# Reading the interface between a minibinder and a PTS EIIA domain

The target is a PTS EIIA type-4 domain-containing protein from a Deltaproteobacteria bacterium: MIGIVLVGHGSLAPAVLRSIEGVLGHSVPGMLAVGAAADDTLESLKERIGAAAASVDEGQGTIILTDMFGDSATNVSIALAREADIQVVTGVNLPILLKVISARHAMDLEALAAFVVAYGRDHIVRAGPGVPIAPGRASKRDA

The starting design is a 94-residue minibinder: NERLEIIKKLTLEDALELNKIDIKHGGMGGPKVTEESVKDLSEFLEERFSPEELDKIYKSANPDYDPDDPLSQAAVLSKFEIGILPLLFEVKNQ

Structure prediction before any mutation:
């Protein structure tokens, strides 16, 4: 099973993980959240994310999911990916997180990272009147 | 727990099949719902659940379920993509 580490600012990642487990009514084995604290150095953050990534890796590697590109957590995670079997995906949202939990059972780590990037892009949409829900026919629209 | 009751009737092989359907469509629910994704999920469900069980499943996704309404169909696909599929492997892969 591919391990999952969610990294975010402050309490964001832990709160999102609790929300996912609440929605599922079940814990997600092999998934951890790391909150970047105000007093973290780059070195302490790298150590904490690295330890989480190693603890969830069951021999198929780890996907690290971060909230935004260019922050310390993402830069540290990229550095870790050079040293271990790790893939990094940035700009994650709730759809990506729910998808990775199932999709990790159907593909390897590199394929999973590519799949969830495409999935995330495809699942950010403008919704409302005049926006089709499905090709070929739209019989109702959200206001 | 209605989701666990649905999952109880599925095997690990069923979970793998449902995951293949989902991946084929790049996520079978949400904004990517198509006639093909509706057909693939409907065939999967009809082979595994009775009409009476399917009525319960469909109405749990949308109480006013209408098989001719794309929003009702989209609600069912979203239930399976987001509500069932993530939990299914965590329950069956033990």
């Amino acid at each position: 099973m591919i391990g999952i580490v969610l990294v975010g600012h402050g309490s964001l990642a832990p709160a999102v993980l609790r929300s996912i487990e609440g929605v599922l009514g079940h814990s997600v084995p092999g998934m951890l959240a790391v909150g970047a604290a105000a007093d973290d150095t780059l070195e302490s953050l790298k150590e904490r994310i690295g330890a989480a990534a190693a603890s969830v890796d069951e021999g198929q590697g780890t996907i690290i999911l971060t909230d935004m590109f260019g922050d310390s957590a993402t830069n540290v995670s990229i550095a870790l990916a050079r040293e271990a079997d790790i893939q990094v995906v940035t700009g994650v949202n709730l759809p990506i997180l729910l998808k990775v939990i199932s999709a990790r059972h159907a593909m390897d780590l590199e394929a999973l990272a590519a799949f969830v990037v495409a999935y995330g892009r495809d699942h950010i949409v403008r919704a409302g009147p005049g926006v089709p829900i499905a090709p070929g026919r739209a019989s109702k629209r959200d206001a | 727990n209605e989701r666990l009751e649905i999952i109880k009737k599925l095997t690990l092989e069923d979970a793998l099949e449902l995951n293949k359907i989902d991946i084929k469509h790049g996520g079978m629910g949400g904004p990517k719902v198509t006639e093909e994704s509706v057909k693939d999920l409907s065939e999967f469900l009809e082979e595994r659940f009775s009409p009476e069980e399917l009525d319960k499943i469909y109405k749990s996704a949308n109480p006013d379920y209408d098989p001719d309404d794309p929003l009702s169909q989209a609600a069912v696909l979203s239930k399976f993509e987001i509500g069932i599929l993530p939990l299914l492997f965590e329950v069956k892969n033990q």

Binder helix 5 lies against target L24, H26, K99, S102 and H105, while helix 2 meets target K99, M107 and F115. A binder loop at positions 31–33 reaches target D122, H123, V125 and A134.

All structures and binding changes here are computed predictions, not measurements. Each mutant is compared with the parent sequence, the best design up to that point, and every substitution is in the binder.

## 1. P70I/Q94F

Is P70I/Q94F expected to hurt binding?

Yes, predicted binding suffers greatly. Binder P70 in helix 5 has no stable target partner, and the terminal Q94 only grazes target H26. The mutant cannot be placed reliably on the target, and those sparse contacts do not explain why.

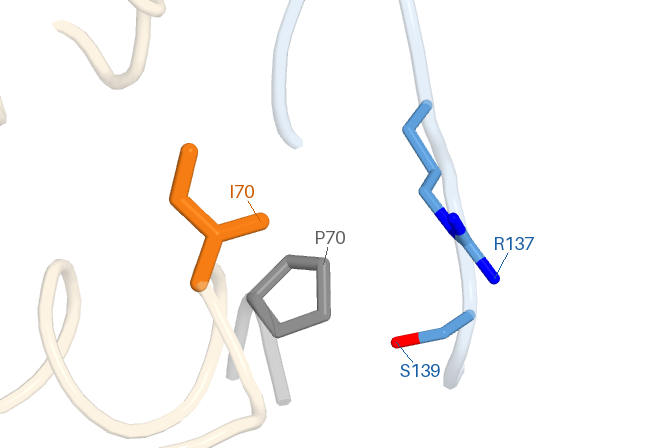
P70I overlaid on the parent's pose near target R137 and S139, with the old side chain gray, the new one orange and target residues blue. Throughout, dashed lines are the polar contacts of just the one model drawn; a bond that most other predictions lack is treated as absent in the text.

## 2. A74L/I82P

Is A74L/I82P predicted to strengthen or weaken binding?

It is predicted to weaken it sharply. Both positions are in helix 5, where A74 makes no lasting contact and I82 brushes target L24 and L98. No dependable bound arrangement emerges. Proline lacks a backbone amide hydrogen and may disrupt the helix, though its effect is not separated from A74L.

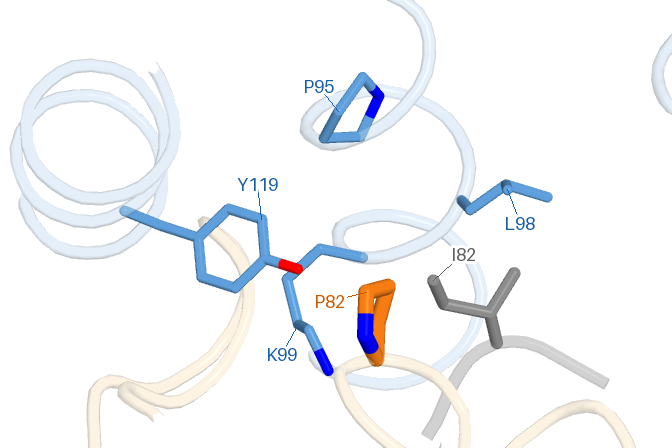
I82P overlaid on the parent's pose, with target P95, L98, K99 and Y119.

## 3. P70I/P86G

Which word fits the modelled binding of P70I/P86G: stronger or weaker?

Weaker, by a wide predicted margin. In helix 5, P86 rests against target L24, while P70 has no regular partner. Glycine removes that nonpolar ring and loosens the backbone, which might explain the mutant's uncertain placement. However, P70I also appears in mutant 1 and could contribute to both losses.

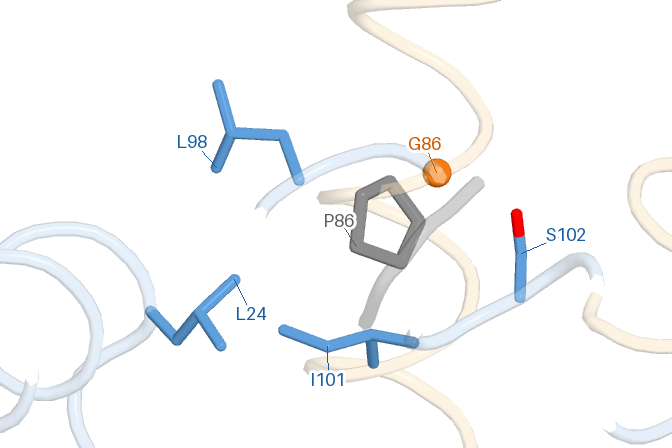
P86G beside target L24, L98, I101 and S102.

## 4. L87F

Is L87F expected to bind less well than the parent sequence?

Yes, weaker binding is predicted. L87 in helix 5 sits against target H26, and with phenylalanine the binder's position becomes unclear. Both side chains are hydrophobic, so the larger, more rigid ring may simply fit this spot less well.

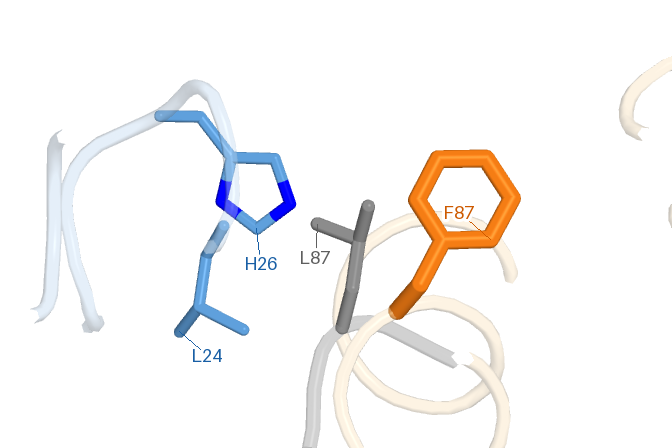
L87F beside target L24 and H26.

## 5. L71R

Should L71R be considered a predicted gain in binding?

No, it is a large predicted loss. L71, early in helix 5, makes a hydrophobic contact with target I133. The mutant yields no trustworthy complex, but a long, charged arginine is plausibly a poor partner for that nonpolar side chain.

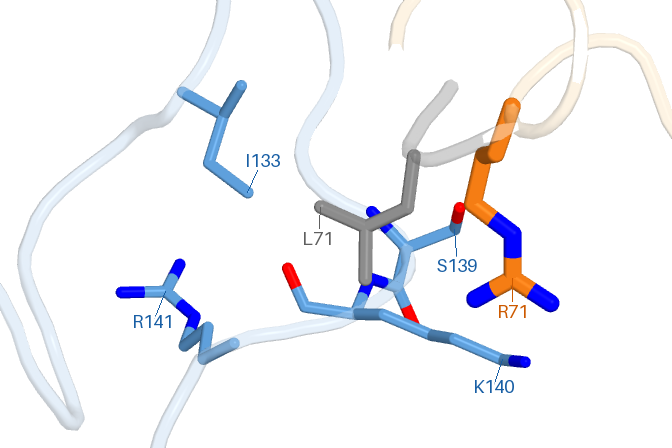
L71R overlaid on the parent's pose, with target I133, S139, K140 and R141.

## 6. D22E/L71T

Up, down or flat: where does computed binding go after D22E/L71T?

It is predicted to go far down. D22 in helix 2 forms a salt bridge with target K99, and binder L71 touches target I133. Glutamate lengthens the acid, while threonine offers less nonpolar surface than leucine. Either could be responsible, and the new contacts cannot be assigned.

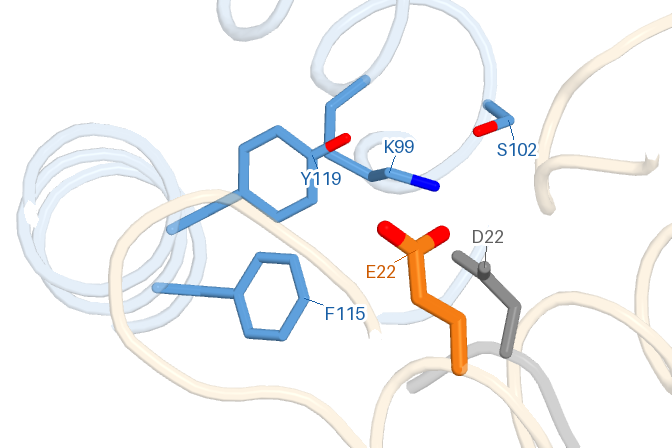
D22E overlaid on the parent's pose, with target K99, S102, F115 and Y119.

## 7. D22E

Does D22E on its own hurt predicted binding?

Yes, predicted binding suffers badly, enough that mutant 6 says little about L71T. No convincing bound position remains, although the negative charge is kept. The salt bridge to target K99 appears to depend on aspartate's shorter reach, with little room for an extra methylene.

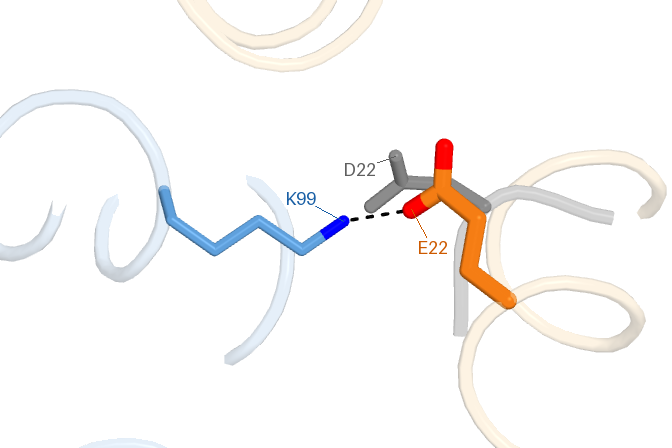
D22E beside target K99.

## 8. R3Y/G27Q

Is R3Y/G27Q expected to strengthen binding or weaken it?

It is expected to weaken it greatly. R3 in helix 1 hydrogen-bonds to the backbone of target V23 and L24. Binder loop residue G27 skims target K99, F115, Y119 and H123. Tyrosine may lose those bonds and glutamine may crowd the loop, but the mutant's placement is too doubtful to tell.

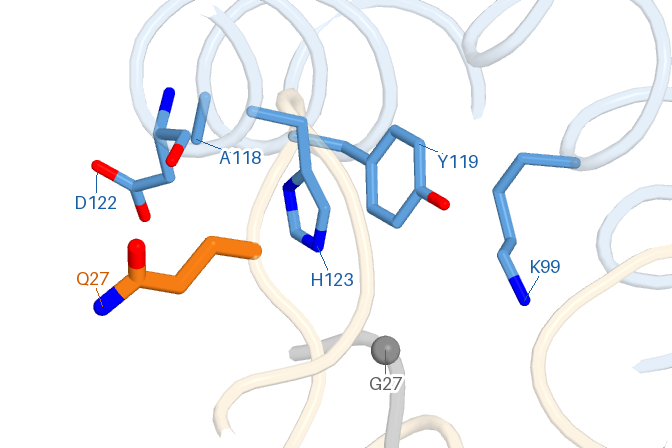
G27Q overlaid on the parent's pose, with target K99, Y119, D122 and H123.

## 9. A74S

Stronger or weaker: which describes predicted binding for A74S?

Neither; it is predicted to be about equal. Alanine and serine both lack a persistent target contact at this helix 5 position, so a small added hydroxyl seems to matter little. The substitution is not kept.

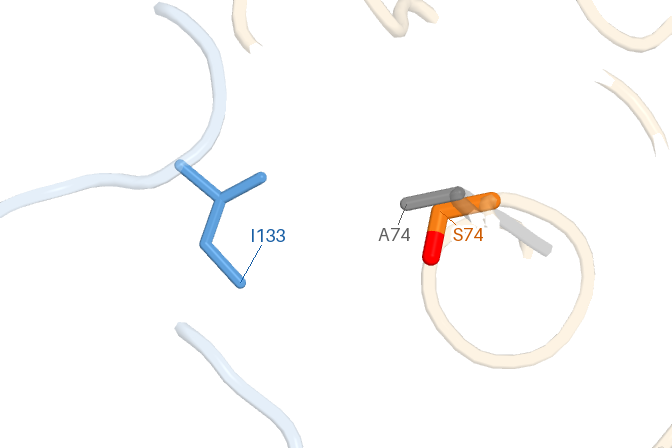
A74S near target I133.

## 10. I23D/L87Y/F89Y

Would I23D/L87Y/F89Y be expected to bind less well than the parent sequence?

Yes, much weaker binding is predicted. I23 in helix 2 nestles against target M107 and F115, while binder L87 and F89 meet target H26 and H105, respectively. Aspartate would bring charge to a hydrophobic patch, and both tyrosines add bulk and polarity. The resulting complex is uncertain, and no single substitution can be blamed.

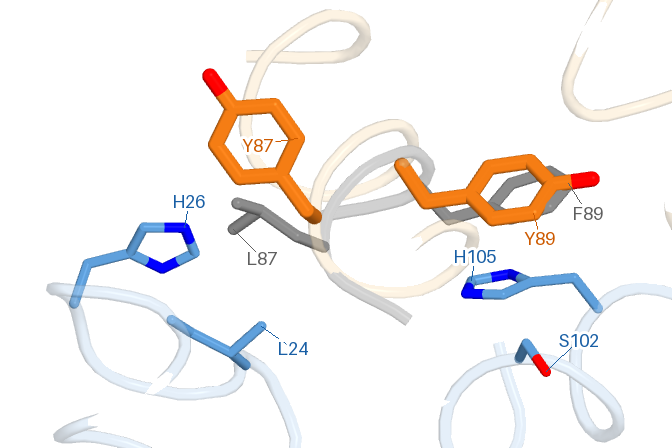
L87Y and F89Y with target L24, H26, S102 and H105.

## 11. F89N

Does F89N count as a gain in modelled binding?

No, modelled binding falls steeply. F89 in helix 5 lies against target H105, and the asparagine mutant finds no well-defined position. A small polar amide probably cannot replace the broad surface that an aromatic ring offers the histidine.

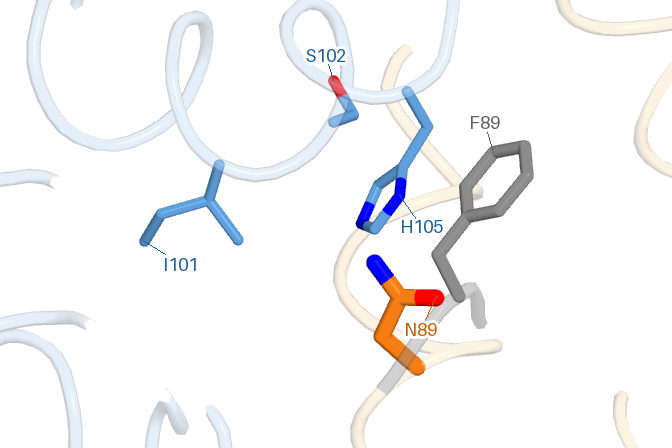
F89N overlaid on the parent's pose, with target I101, S102 and H105.

## 12. E81Y/I82M/V91G

Is predicted binding up, down or flat after E81Y/I82M/V91G?

Predicted binding is down, and by a lot. In helix 5, E81 forms a salt bridge with target K99 and a hydrogen bond with target Y119, whereas I82 and V91 touch the target only lightly. Losing the charge pair is a plausible cause, and glycine may also fray the helix. The mutant gives no reliable structure, and the effects remain entangled.

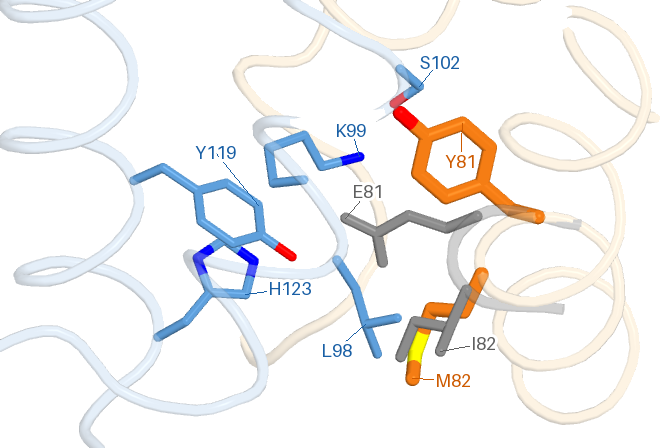
E81Y and I82M overlaid on the parent's pose, with target L98, K99, S102 and Y119.

## 13. V33A

Is V33A predicted to hurt binding to the target?

No, it is predicted to help. In the binder loop, V33 leans on target A134. Alanine instead meets target P135 and makes a backbone-to-backbone hydrogen bond with target G136. The smaller side chain may let the two main chains approach more closely. V33A joins the parent sequence.

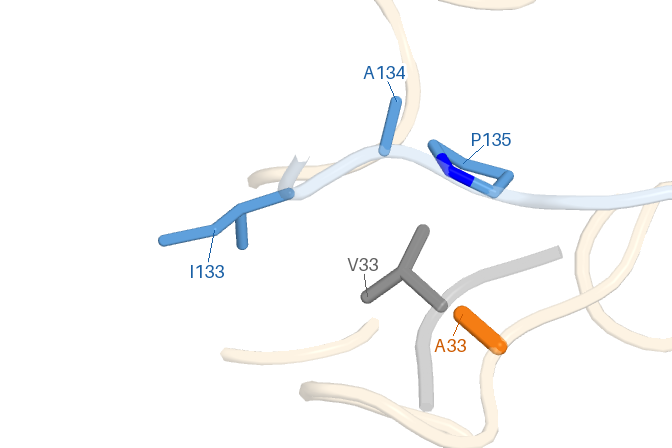
V33A beside target I133, A134 and P135.

## 14. L16I/L87A

Is L16I/L87A predicted to strengthen or weaken binding?

Neither; predicted binding stays about the same. Position 16 in helix 2 gives up a glancing contact with target H105. Binder A87 keeps leucine's contacts with target L24 and H26 and adds a backbone hydrogen bond to H26, suggesting that bulk is unnecessary here. Neither substitution is carried forward.

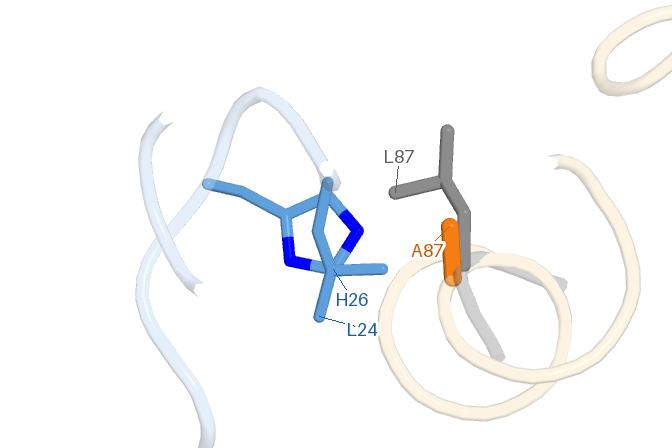
L87A beside target L24 and H26.

## 15. L16M/F89N

Is the computed binding of L16M/F89N stronger or weaker?

It is computed to be much weaker. Binder L16 only grazes target H105, while F89 presses against it, and the mutant has no credible bound position. Since F89N alone causes a large predicted loss in mutant 11, the missing ring is the likelier cause.

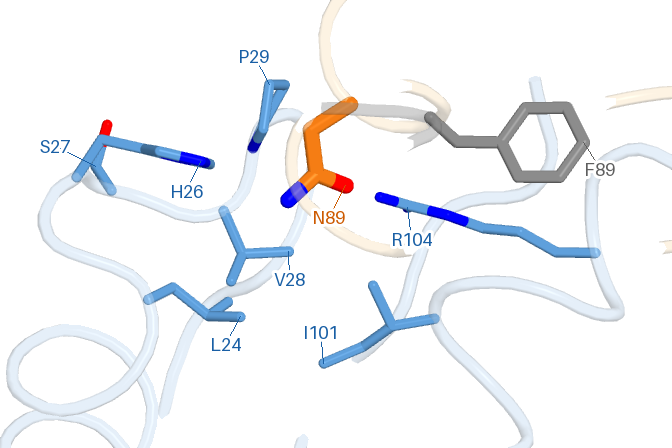
F89N with target L24, H26, P29, I101 and R104.

## 16. E46K/E90I

Is E46K/E90I expected to bind less well than the parent sequence?

No, it is predicted to bind better. E90 in helix 5 touches target H26 and I101 and forms a salt bridge with target R104. Isoleucine gives up the bridge but reaches target V28 and P29 as well as H26 and I101, and binder P86 also gains contact with target I101.

This largely nonpolar patch seems to suit a branched hydrophobic residue. Position 46 in helix 3 has no stable contact before or after, though an indirect effect of its charge reversal is possible. Both substitutions are kept.

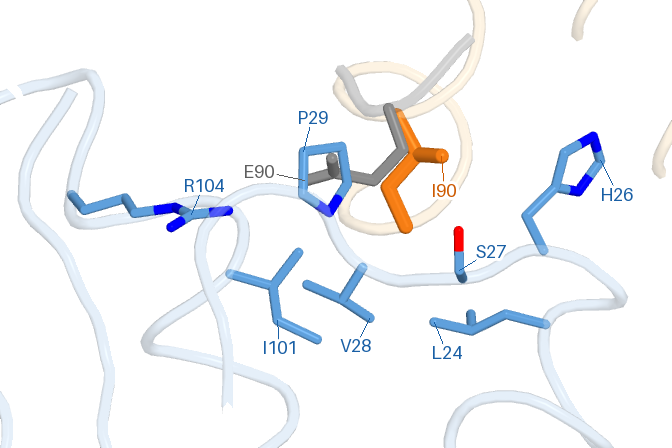
E90I among target H26, V28, P29, I101 and R104.

## 17. L16K/N62D/L87E

Should L16K/N62D/L87E be considered a predicted gain in binding?

Yes, predicted binding improves. Binder loop residue N62 has no regular partner, but D62 forms a salt bridge with target R141. Nearby, binder D69 gains a salt bridge to R141 too and a hydrogen bond to target S139, while binder P70 settles against target R137.

Binder E87 loses leucine's contact with target L24, but stays against target H26 and hydrogen-bonds to it. Position 16 makes no consistent contact either way. Matching acids to the target's basic tail plausibly helps, although no substitution is isolated. All three enter the parent sequence.

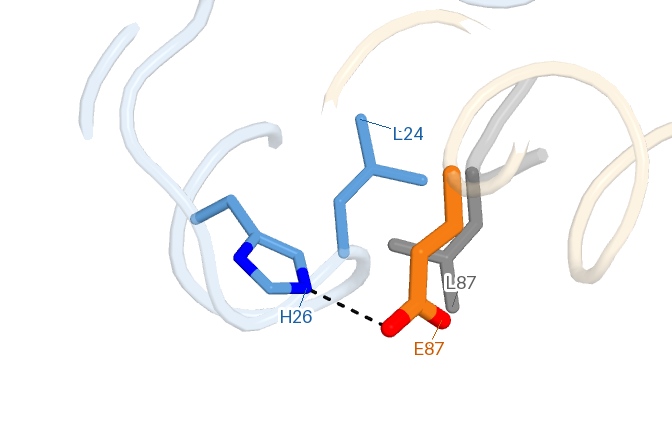
L87E beside target L24 and H26.

## 18. R3W/L71N/Q73K

Up, down or flat: what is predicted for binding after R3W/L71N/Q73K?

Predicted binding is sharply down. In the parent sequence, R3 brushes target V23 and L24, while helix 5 residues L71 and Q73 lie against target R141 and P135, respectively. None of the replacements holds a contact. Binder D62 and D64 also lose their salt bridges to target R141, and binder D69 its hydrogen bond to target S139.

Binder K32 gains contact with target H123, but the looser hold on the tail seems to outweigh it. The loss cannot be pinned on one substitution, and none is kept.

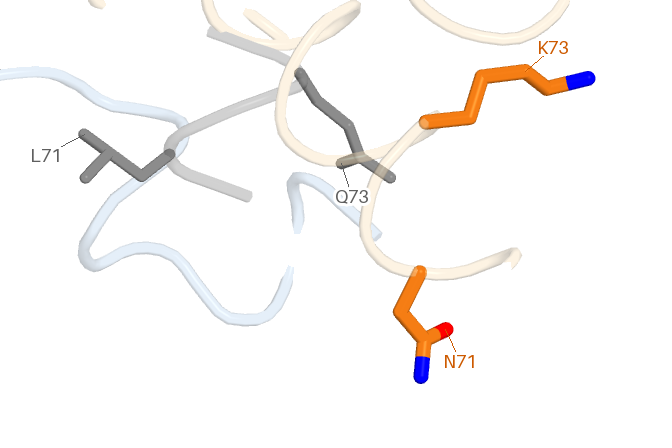
L71N and Q73K, with the parent binder overlaid on the new pose and no target residue close enough to draw.

## The resulting design

The best design is mutant 17, which carries L16K/V33A/E46K/N62D/L87E/E90I and is predicted to bind far better than the start, with a confidently modelled interface.

Its sequence is: NERLEIIKKLTLEDAKELNKIDIKHGGMGGPKATEESVKDLSEFLKERFSPEELDKIYKSADPDYDPDDPLSQAAVLSKFEIGILPELFIVKNQ

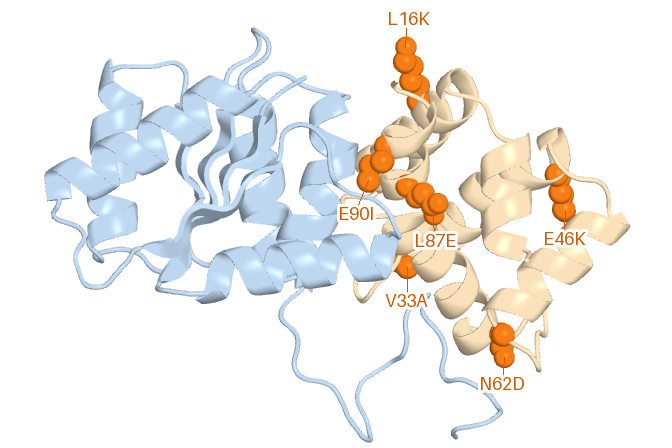
The final complex, with the target pale blue, the binder pale orange and side chains that differ from the start as orange spheres.

## What does this target want from a binder?

The predictions favor acids around target K99: aspartate specifically at binder position 22, and glutamate at 81, which also reaches target Y119. They favor nonpolar contacts alongside, with aromatic F89 against target H105, I23 against target M107 and F115, P86 against target L24 and I101, and I90 against target V28, P29 and I101. Of these, only D22 and F89 are tested by single substitutions.

Along the target's tail, they favor binder aspartates 62, 64 and 69 around target R141, with binder L71 and Q73 retained. A small alanine is preferred to valine at binder position 33, although its new contacts do not persist in the final design. Position 87 appears to accept leucine, alanine or glutamate beside target H26.

The predictions argue against a longer acid at 22, arginine at 71, an aromatic ring at 87 and a small polar residue at 89. Charge at 23, proline at 82 and glycine at 86 are also suspect, though each appears only alongside other substitutions.